Researcher: The target is the TnpV protein from Eubacteriales: MNKPNINLHYKEQDGMLLPDLQISNSNEADKPLGRYGRMALEYLKDNQPERYTILKMDGSLMEVMHRVQNEATEKIEALTQQMLQQEPMPQTEDILERTRHLNNLKLMAEETVLQTIVLIPR

The starting design is an 86-residue minibinder: DNKYSLLLILEYGVLEAYARNKKTKKSRLLKEADIKDSNWKDEILEVVKGDESLAEKVREALKEVDPDDPFSYWLIPVEGFDFDNQ

The predicted pose of the binder on its target:
Amino acid sequence: MNKPNINLHYKEQDGMLLPDLQISNSNEADKPLGRYGRMALEYLKDNQPERYTILKMDGSLMEVMHRVQNEATEKIEALTQQMLQQEPMPQTEDILERTRHLNNLKLMAEETVLQTIVLIPR
Amino acid sequence: DNKYSLLLILEYGVLEAYARNKKTKKSRLLKEADIKDSNWKDEILEVVKGDESLAEKVREALKEVDPDDPFSYWLIPVEGFDFDNQ
Repeated sequence: MNKPNINLHYKEQDGMLLPDLQISNSNEADKPLGRYGRMALEYLKDNQPERYTILKMDGSLMEVMHRVQNEATEKIEALTQQMLQQEPMPQTEDILERTRHLNNLKLMAEETVLQTIVLIPR
Repeated sequence: DNKYSLLLILEYGVLEAYARNKKTKKSRLLKEADIKDSNWKDEILEVVKGDESLAEKVREALKEVDPDDPFSYWLIPVEGFDFDNQ
């Protein structure tokens, strides 16, 4: 029978006792991987399978992917603010127009971050 | 055929719900909620209490909320719900 390592910390659910299969108890490793971390993980698997194996074998894979997630999020915020200085908020009281402007800047920042931080060799 | 749209805006972990008047283009803040709070969805859904069709559209939008996205928005059509009534 396979011994899957899939439900790491599911325990004490409605009086049901489940095995606590021990893995690294890093707070970073326990969180779901965000969108950019998942994209970086898929890129690593597809384009650097030897590097993927090394990080997996030494136990640092998820820490690295979470770092990519955090760096991507921080850079998107910084780039959006920088772009807002170059393309200021439209002079309108219509929140929808202002919201569309911010969304456009965020999409542009996201594209840059994907190309420079997320979808790169490691 | 309706006076309003419902505008939801996610900014850095805070979701804001606005009633936007389609003629005047003015918006009024109805509710904001920190998506780290366990009851954030219920707080947002309370603004459309009494209209289950609109509430279902709101629930579908709330499924798309990504805490890692610094900014998102949804414009939801409203078919008769009266946001002027408290």

Where do they meet?

Modeller: The binder's strands lie against a target helix carrying I95, L96, T99, L102, N103 and K106, with further contacts at target D94 and E77. All structures and binding effects here are computed, not measured.

Researcher: Binder I9, on strand 1, rests against target T99; K57, on helix 2, has no stable contact. Would I9E with K57Q hurt the grip?

Modeller: Yes, predicted binding weakens greatly, with no reliable pose. Burying a charge at position 9 may be costly, though the swaps aren't separated.

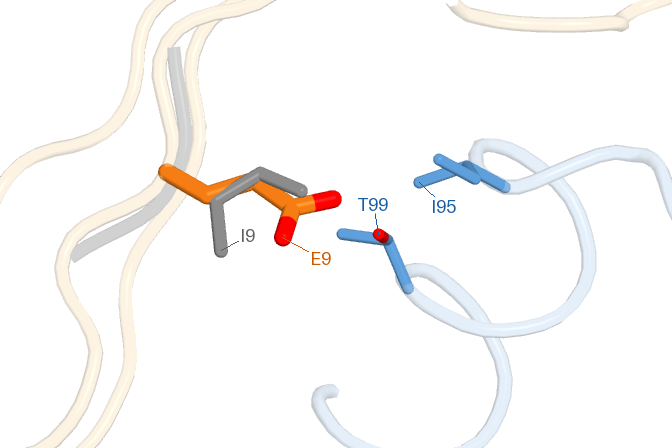
I9E overlaid on the earlier pose, with the old side chain gray, the new orange, and target I95 and T99 blue. Here and below, any dashes link polar atoms that lie close in one sampled model; the discussion ignores those that don't recur across predictions.

Researcher: Strand 1's E11 grazes target L102, and loop residue Y12 leans on target E77. What is expected from E11W with Y12R?

Modeller: Likely much poorer binding. No dependable pose emerges, so contacts can't explain why.

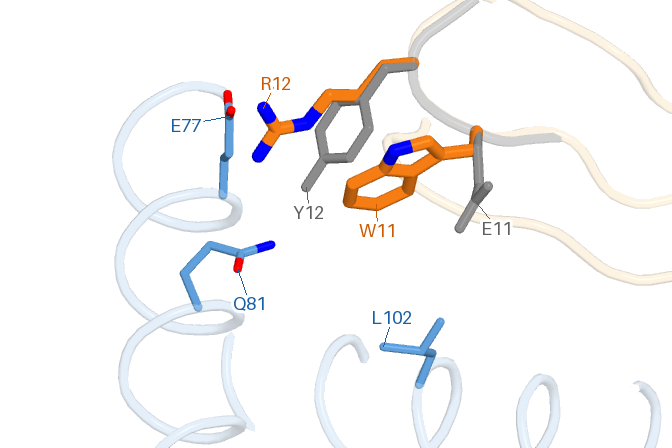
E11W and Y12R on the earlier pose, near target E77, Q81 and L102.

Researcher: Loop residue P70 brushes target I76 and K106; strand 4's Y73 covers target L96, T99 and N103. Which way does binding move with P70W and Y73Q?

Modeller: Sharply downward in the prediction, leaving the pose uncertain. Losing the ring at 73 could explain it, but either swap might be responsible.

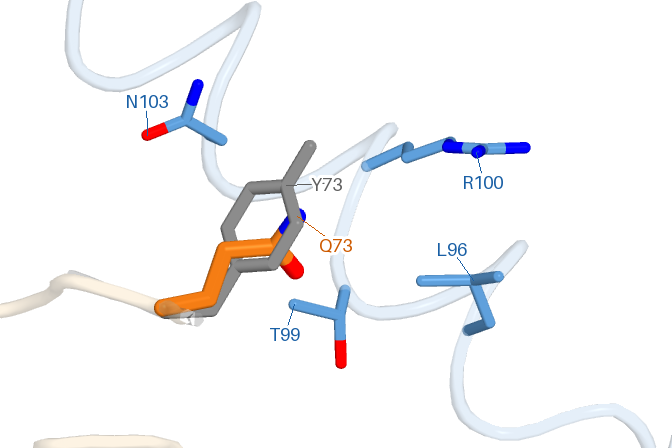
Y73Q on the earlier pose, near target L96, T99 and N103.

Researcher: On strand 2, V14 has no lasting contact, while R20 forms a salt bridge with target D94 and touches L96. Does V14K with R20Y enhance affinity?

Modeller: Yes, predicted affinity rises greatly, and this becomes the working design. Y20 hydrogen-bonds to target D94 and lies against D94, I95 and L96. Binder D69 gains a salt bridge to target R35, while L7 and S27 leave target I95. K14 finds no partner, so tyrosine, offering both a nonpolar face and a hydroxyl, seems the likelier contributor.

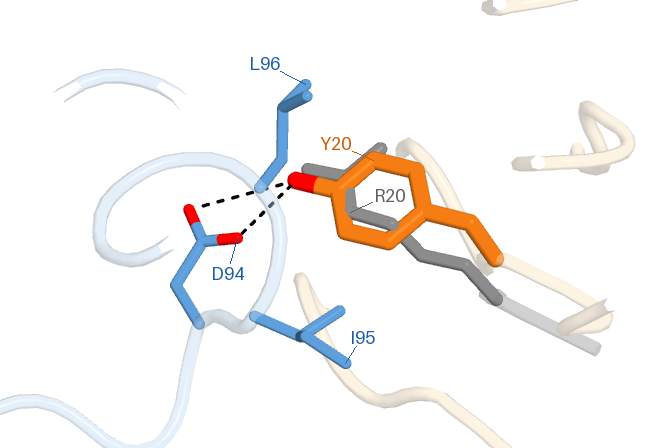
R20Y beside target D94, I95 and L96.

Researcher: Y12D and Y73S remove the rings on target E77 and on L96, T99 and N103. Stronger or weaker?

Modeller: Much weaker, as modelled. S73 only skims target T99, D12 puts negative charge near target E77, and the bridge to target R35 disappears. Lost packing at 73 plausibly contributes.

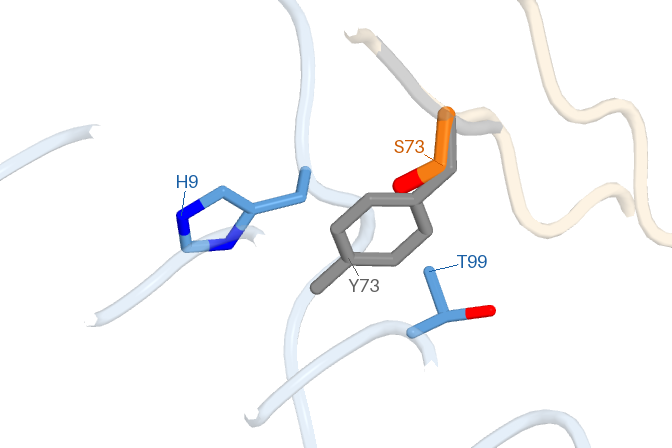
Y73S near target H9 and T99, with the old binder overlaid on the new pose.

Researcher: Strand 3's K25 touches target D94. Would K25Y hurt, together with Y73K at the ring over target T99?

Modeller: Yes, binding is predicted to suffer badly, without a trustworthy pose. Lysine may be a poor substitute for that flat ring, though K25Y could also matter.

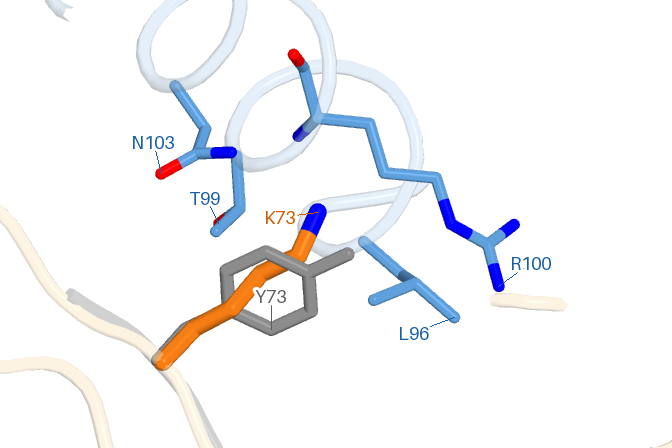
Y73K on the earlier pose, near target L96, T99 and N103.

Researcher: Y20 holds target D94 through L96, and loop residue D68 meets target G34. What is the forecast for Y20E with D68Q?

Modeller: Likely impaired binding. Q68 adds a hydrogen bond to target P32's backbone, but E20, while still touching L96, brings like charge to D94, and the bridge to target R35 goes. Repulsion and the missing ring probably outweigh the gain.

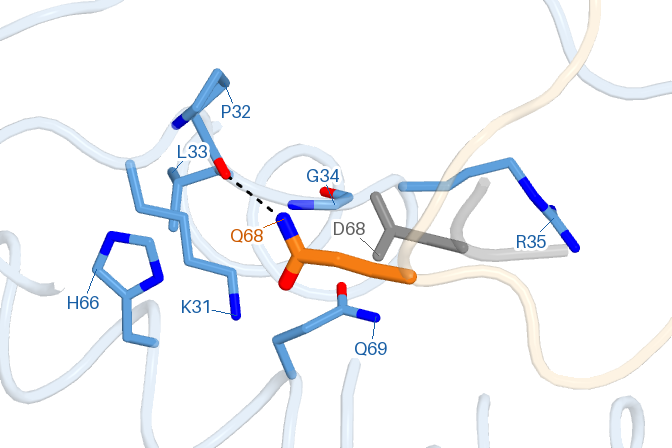
D68Q near target P32, G34 and Q69.

Researcher: Y12 sits against target E77, and P70 now against target I76. Where does binding go with Y12E and P70W?

Modeller: Upward, by prediction, and both swaps join the working design. The pose shifts, and W70 spans target E77, T80, L102 and K106. Its broad ring may compensate for E12's like charge beside E77 and for lost contacts: binder I9 with target T99, D68 with G34, and D69 with R35.

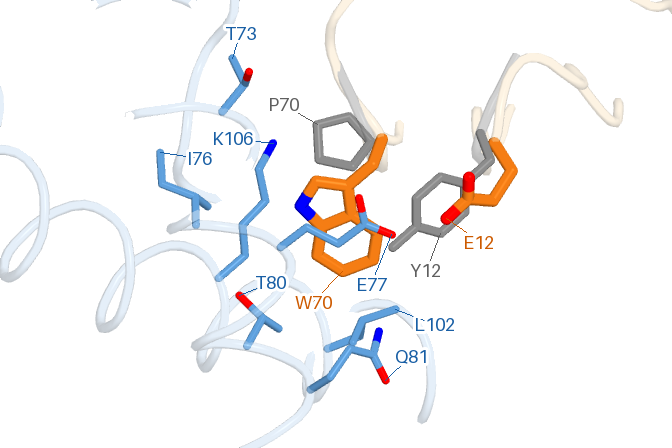
P70W and Y12E near target E77, T80, L102 and K106, with the old binder overlaid.

Researcher: Neither binder K57 nor binder I76, on strand 4, has a steady partner. Does K57L with I76N raise affinity?

Modeller: No, computed affinity falls steeply. Neither new residue engages, but the pose moves: W70 leaves target E77 and T80, and D69 loses its salt bridge to target K106. The cause appears indirect.

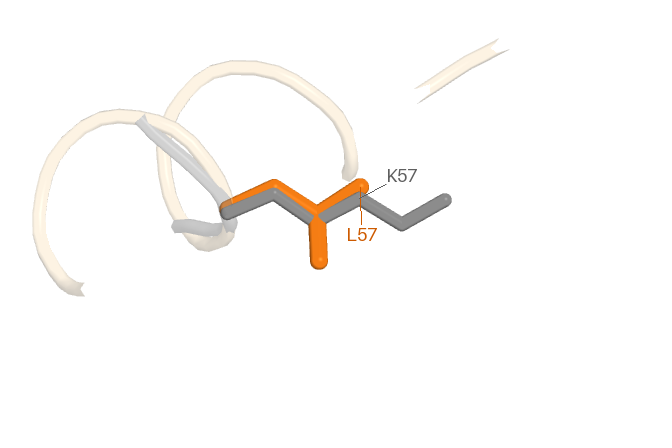
K57L with the old binder overlaid and no target residue close enough to draw.

Researcher: E11 now lacks a stable contact, and E12 neighbours target E77. Is E11S with E12Y stronger or weaker?

Modeller: Neither; predicted binding is about equal, so the working design stays. Y12 hydrogen-bonds to target E77, yet relieving the like charge brings no evident benefit.

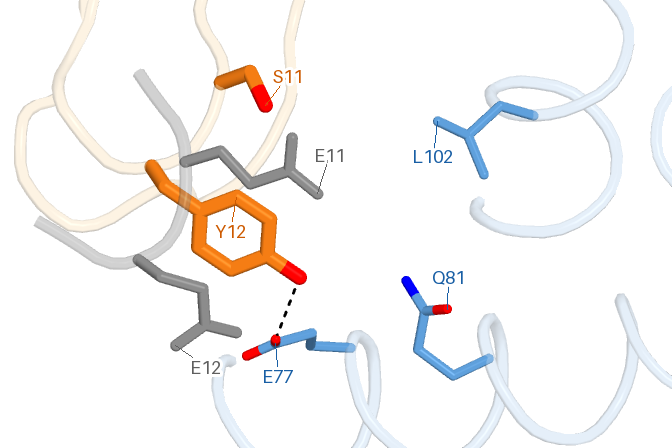
E12Y and E11S near target E77, Q81 and L102.

Researcher: Would E11S hurt alongside S53E, on helix 2? Neither old residue holds the target.

Modeller: No, modelled binding holds steady, probably because neither replacement engages it either. The swaps aren't kept.

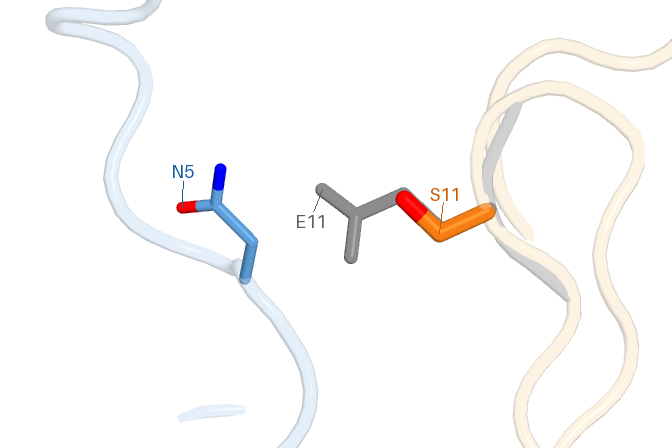
E11S near target N5, with the old binder overlaid.

Researcher: Y20 bonds to target D94, while loop residue V65 has no regular partner. What should Y20V with V65I do?

Modeller: Binding is expected to decline. V20 merely brushes target I95, and I65 adds no contact. Valine presumably lacks the reach, as well as the hydroxyl, to replace tyrosine.

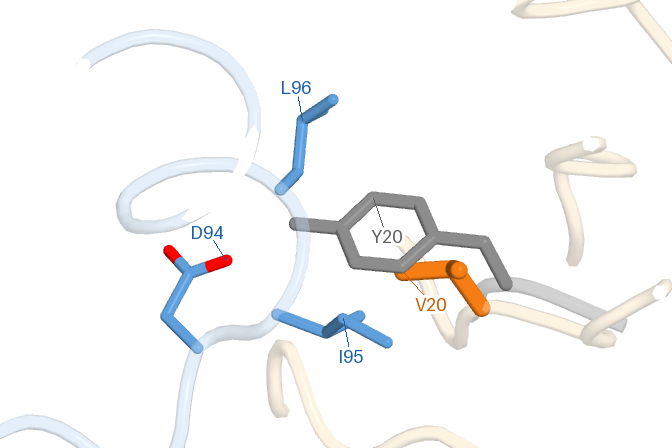
Y20V beside target D94, I95 and L96.

Researcher: On binder strand 4, L75 touches target L96 and P77 has no firm contact. Which direction with L75P and P77E?

Modeller: Far downward, the prediction says. The pose is different, and neither new residue holds the target. Proline lacks a backbone NH and may disrupt the strand.

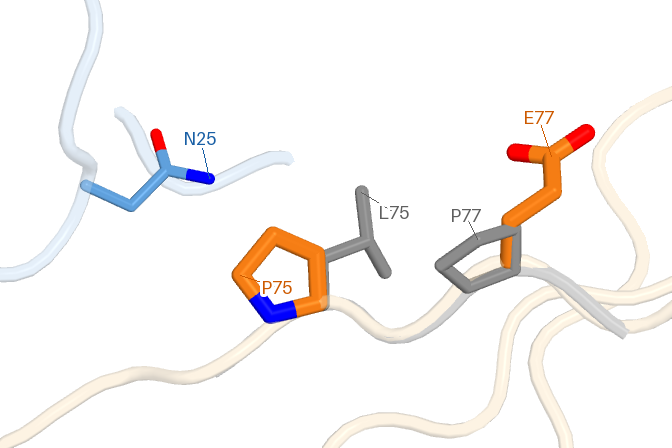
L75P and P77E near target N25, with the old binder overlaid.

Researcher: Helix 2's E64 grazes target P4, and W70 spans target E77, T80, L102 and K106. Does E64D with W70N improve affinity?

Modeller: No, predicted affinity is greatly diminished. D64 has no stable contact and N70 scarcely reaches target E77, suggesting asparagine is too small here.

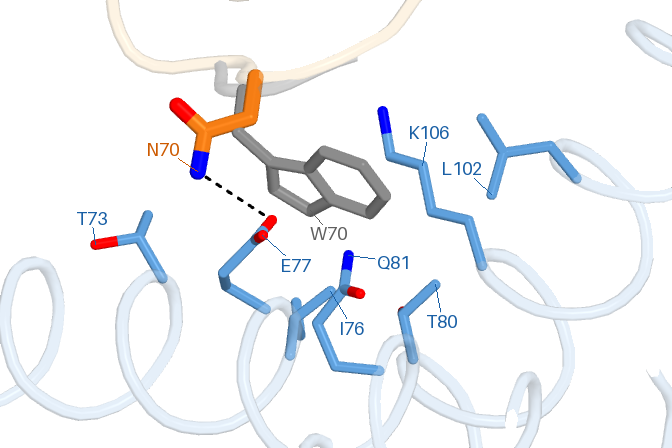
W70N near target E77, T80, L102 and K106.

Researcher: Strand 4's F71 covers target T99, L102, N103 and K106, its backbone hydrogen-bonding to K106; Y73 meets T99 and N103. Stronger or weaker with F71G and Y73V?

Modeller: Far weaker, as computed. G71 makes only a backbone hydrogen bond to target N103, V73 makes glancing contacts, and W70 slips off target E77 and T80. The two rings probably help seat the binder.

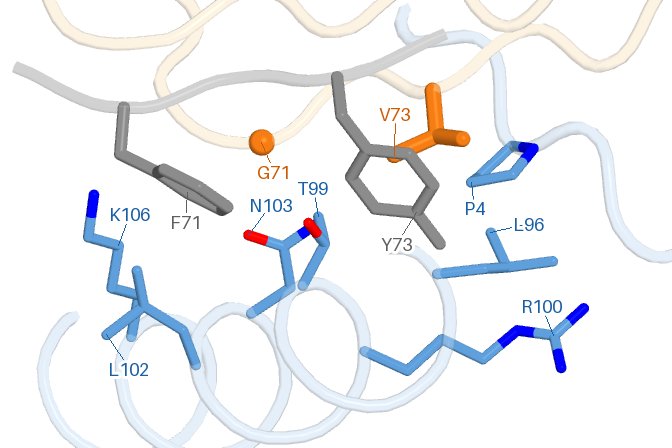
Y73V and F71G near target T99, L102, N103 and K106.

Researcher: Would W70H with F71Q hurt, replacing both rings that share target L102 and K106?

Modeller: Yes, the expected grip weakens. H70 retains only K106, and Q71 hardly meets target N103. These smaller, more polar residues seem to cover too little surface.

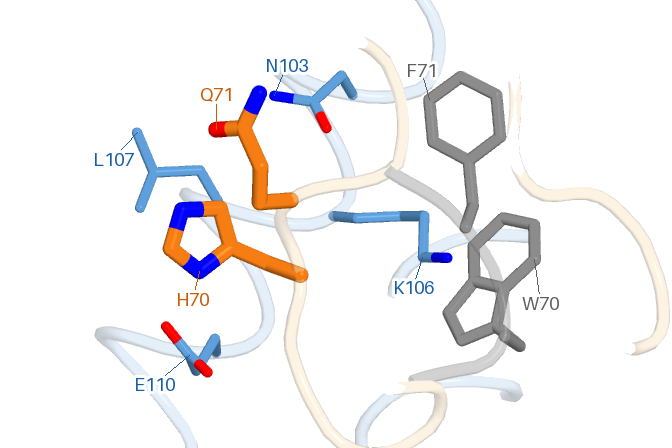
W70H and F71Q near target N103 and K106, with the old binder overlaid.

Researcher: K25 rests on target D94, and W70 reaches from target E77 to K106. What is the outlook for K25Y with W70Y?

Modeller: Likely severely impaired binding, with no credible pose. Tyrosine may not replace tryptophan, but both variants containing K25Y lack a clear pose, so blame is uncertain.

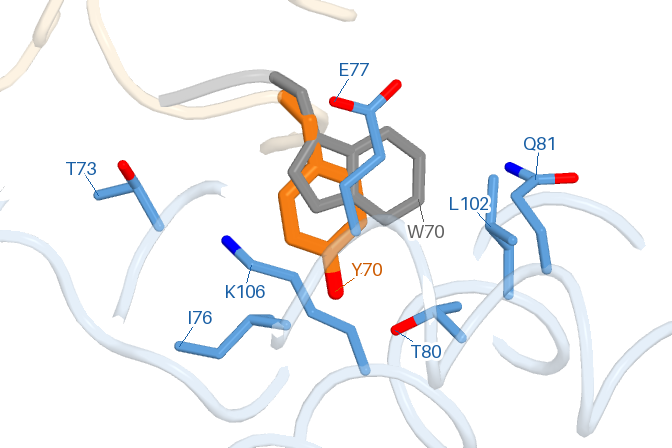
W70Y on the earlier pose, near target E77, T80, L102 and K106.

Researcher: Binder W74 and P77, on strand 4, lack lasting contacts. Which way with W74Y and P77E?

Modeller: Predicted binding stays about flat, and neither swap is kept. Neither new residue engages the target. Tolerance of P77E here points to L75P as the earlier problem.

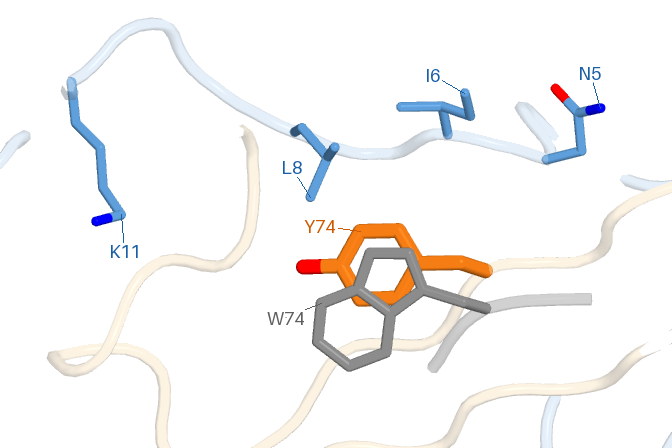
W74Y near target N5, I6, L8 and K11.

Researcher: Which design comes out best overall?

Modeller: The one carrying Y12E, V14K, R20Y and P70W, predicted to bind far better than the start, with a confidently modelled interface: DNKYSLLLILEEGKLEAYAYNKKTKKSRLLKEADIKDSNWKDEILEVVKGDESLAEKVREALKEVDPDDWFSYWLIPVEGFDFDNQ

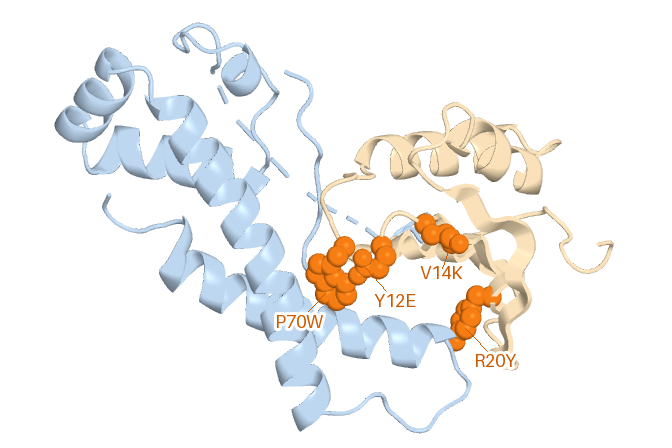
The final complex, target pale blue and binder pale orange, with side chains changed from the start as orange spheres.

Researcher: What does this target want from a binder?

Modeller: The predictions favor aromatic side chains along its helices. Binder Y20 supplies a ring and hydroxyl for target D94 through L96, W70 supplies a large ring between target T80 and L102, and F71 and Y73 cover target T99 and N103. Around them, binder I9, Y18 and L75 meet the hydrophobic target pair I95 and L96, K25 touches target D94, and D69 pairs with target K106.

They disfavor small or charged replacements for those rings, proline at binder position 75, and possibly charge at 9 or tyrosine at 25. Position 12 accepts either glutamate or tyrosine. Even swaps without direct contacts can disturb the pose, and because every variant pairs two swaps, these individual preferences remain inferences.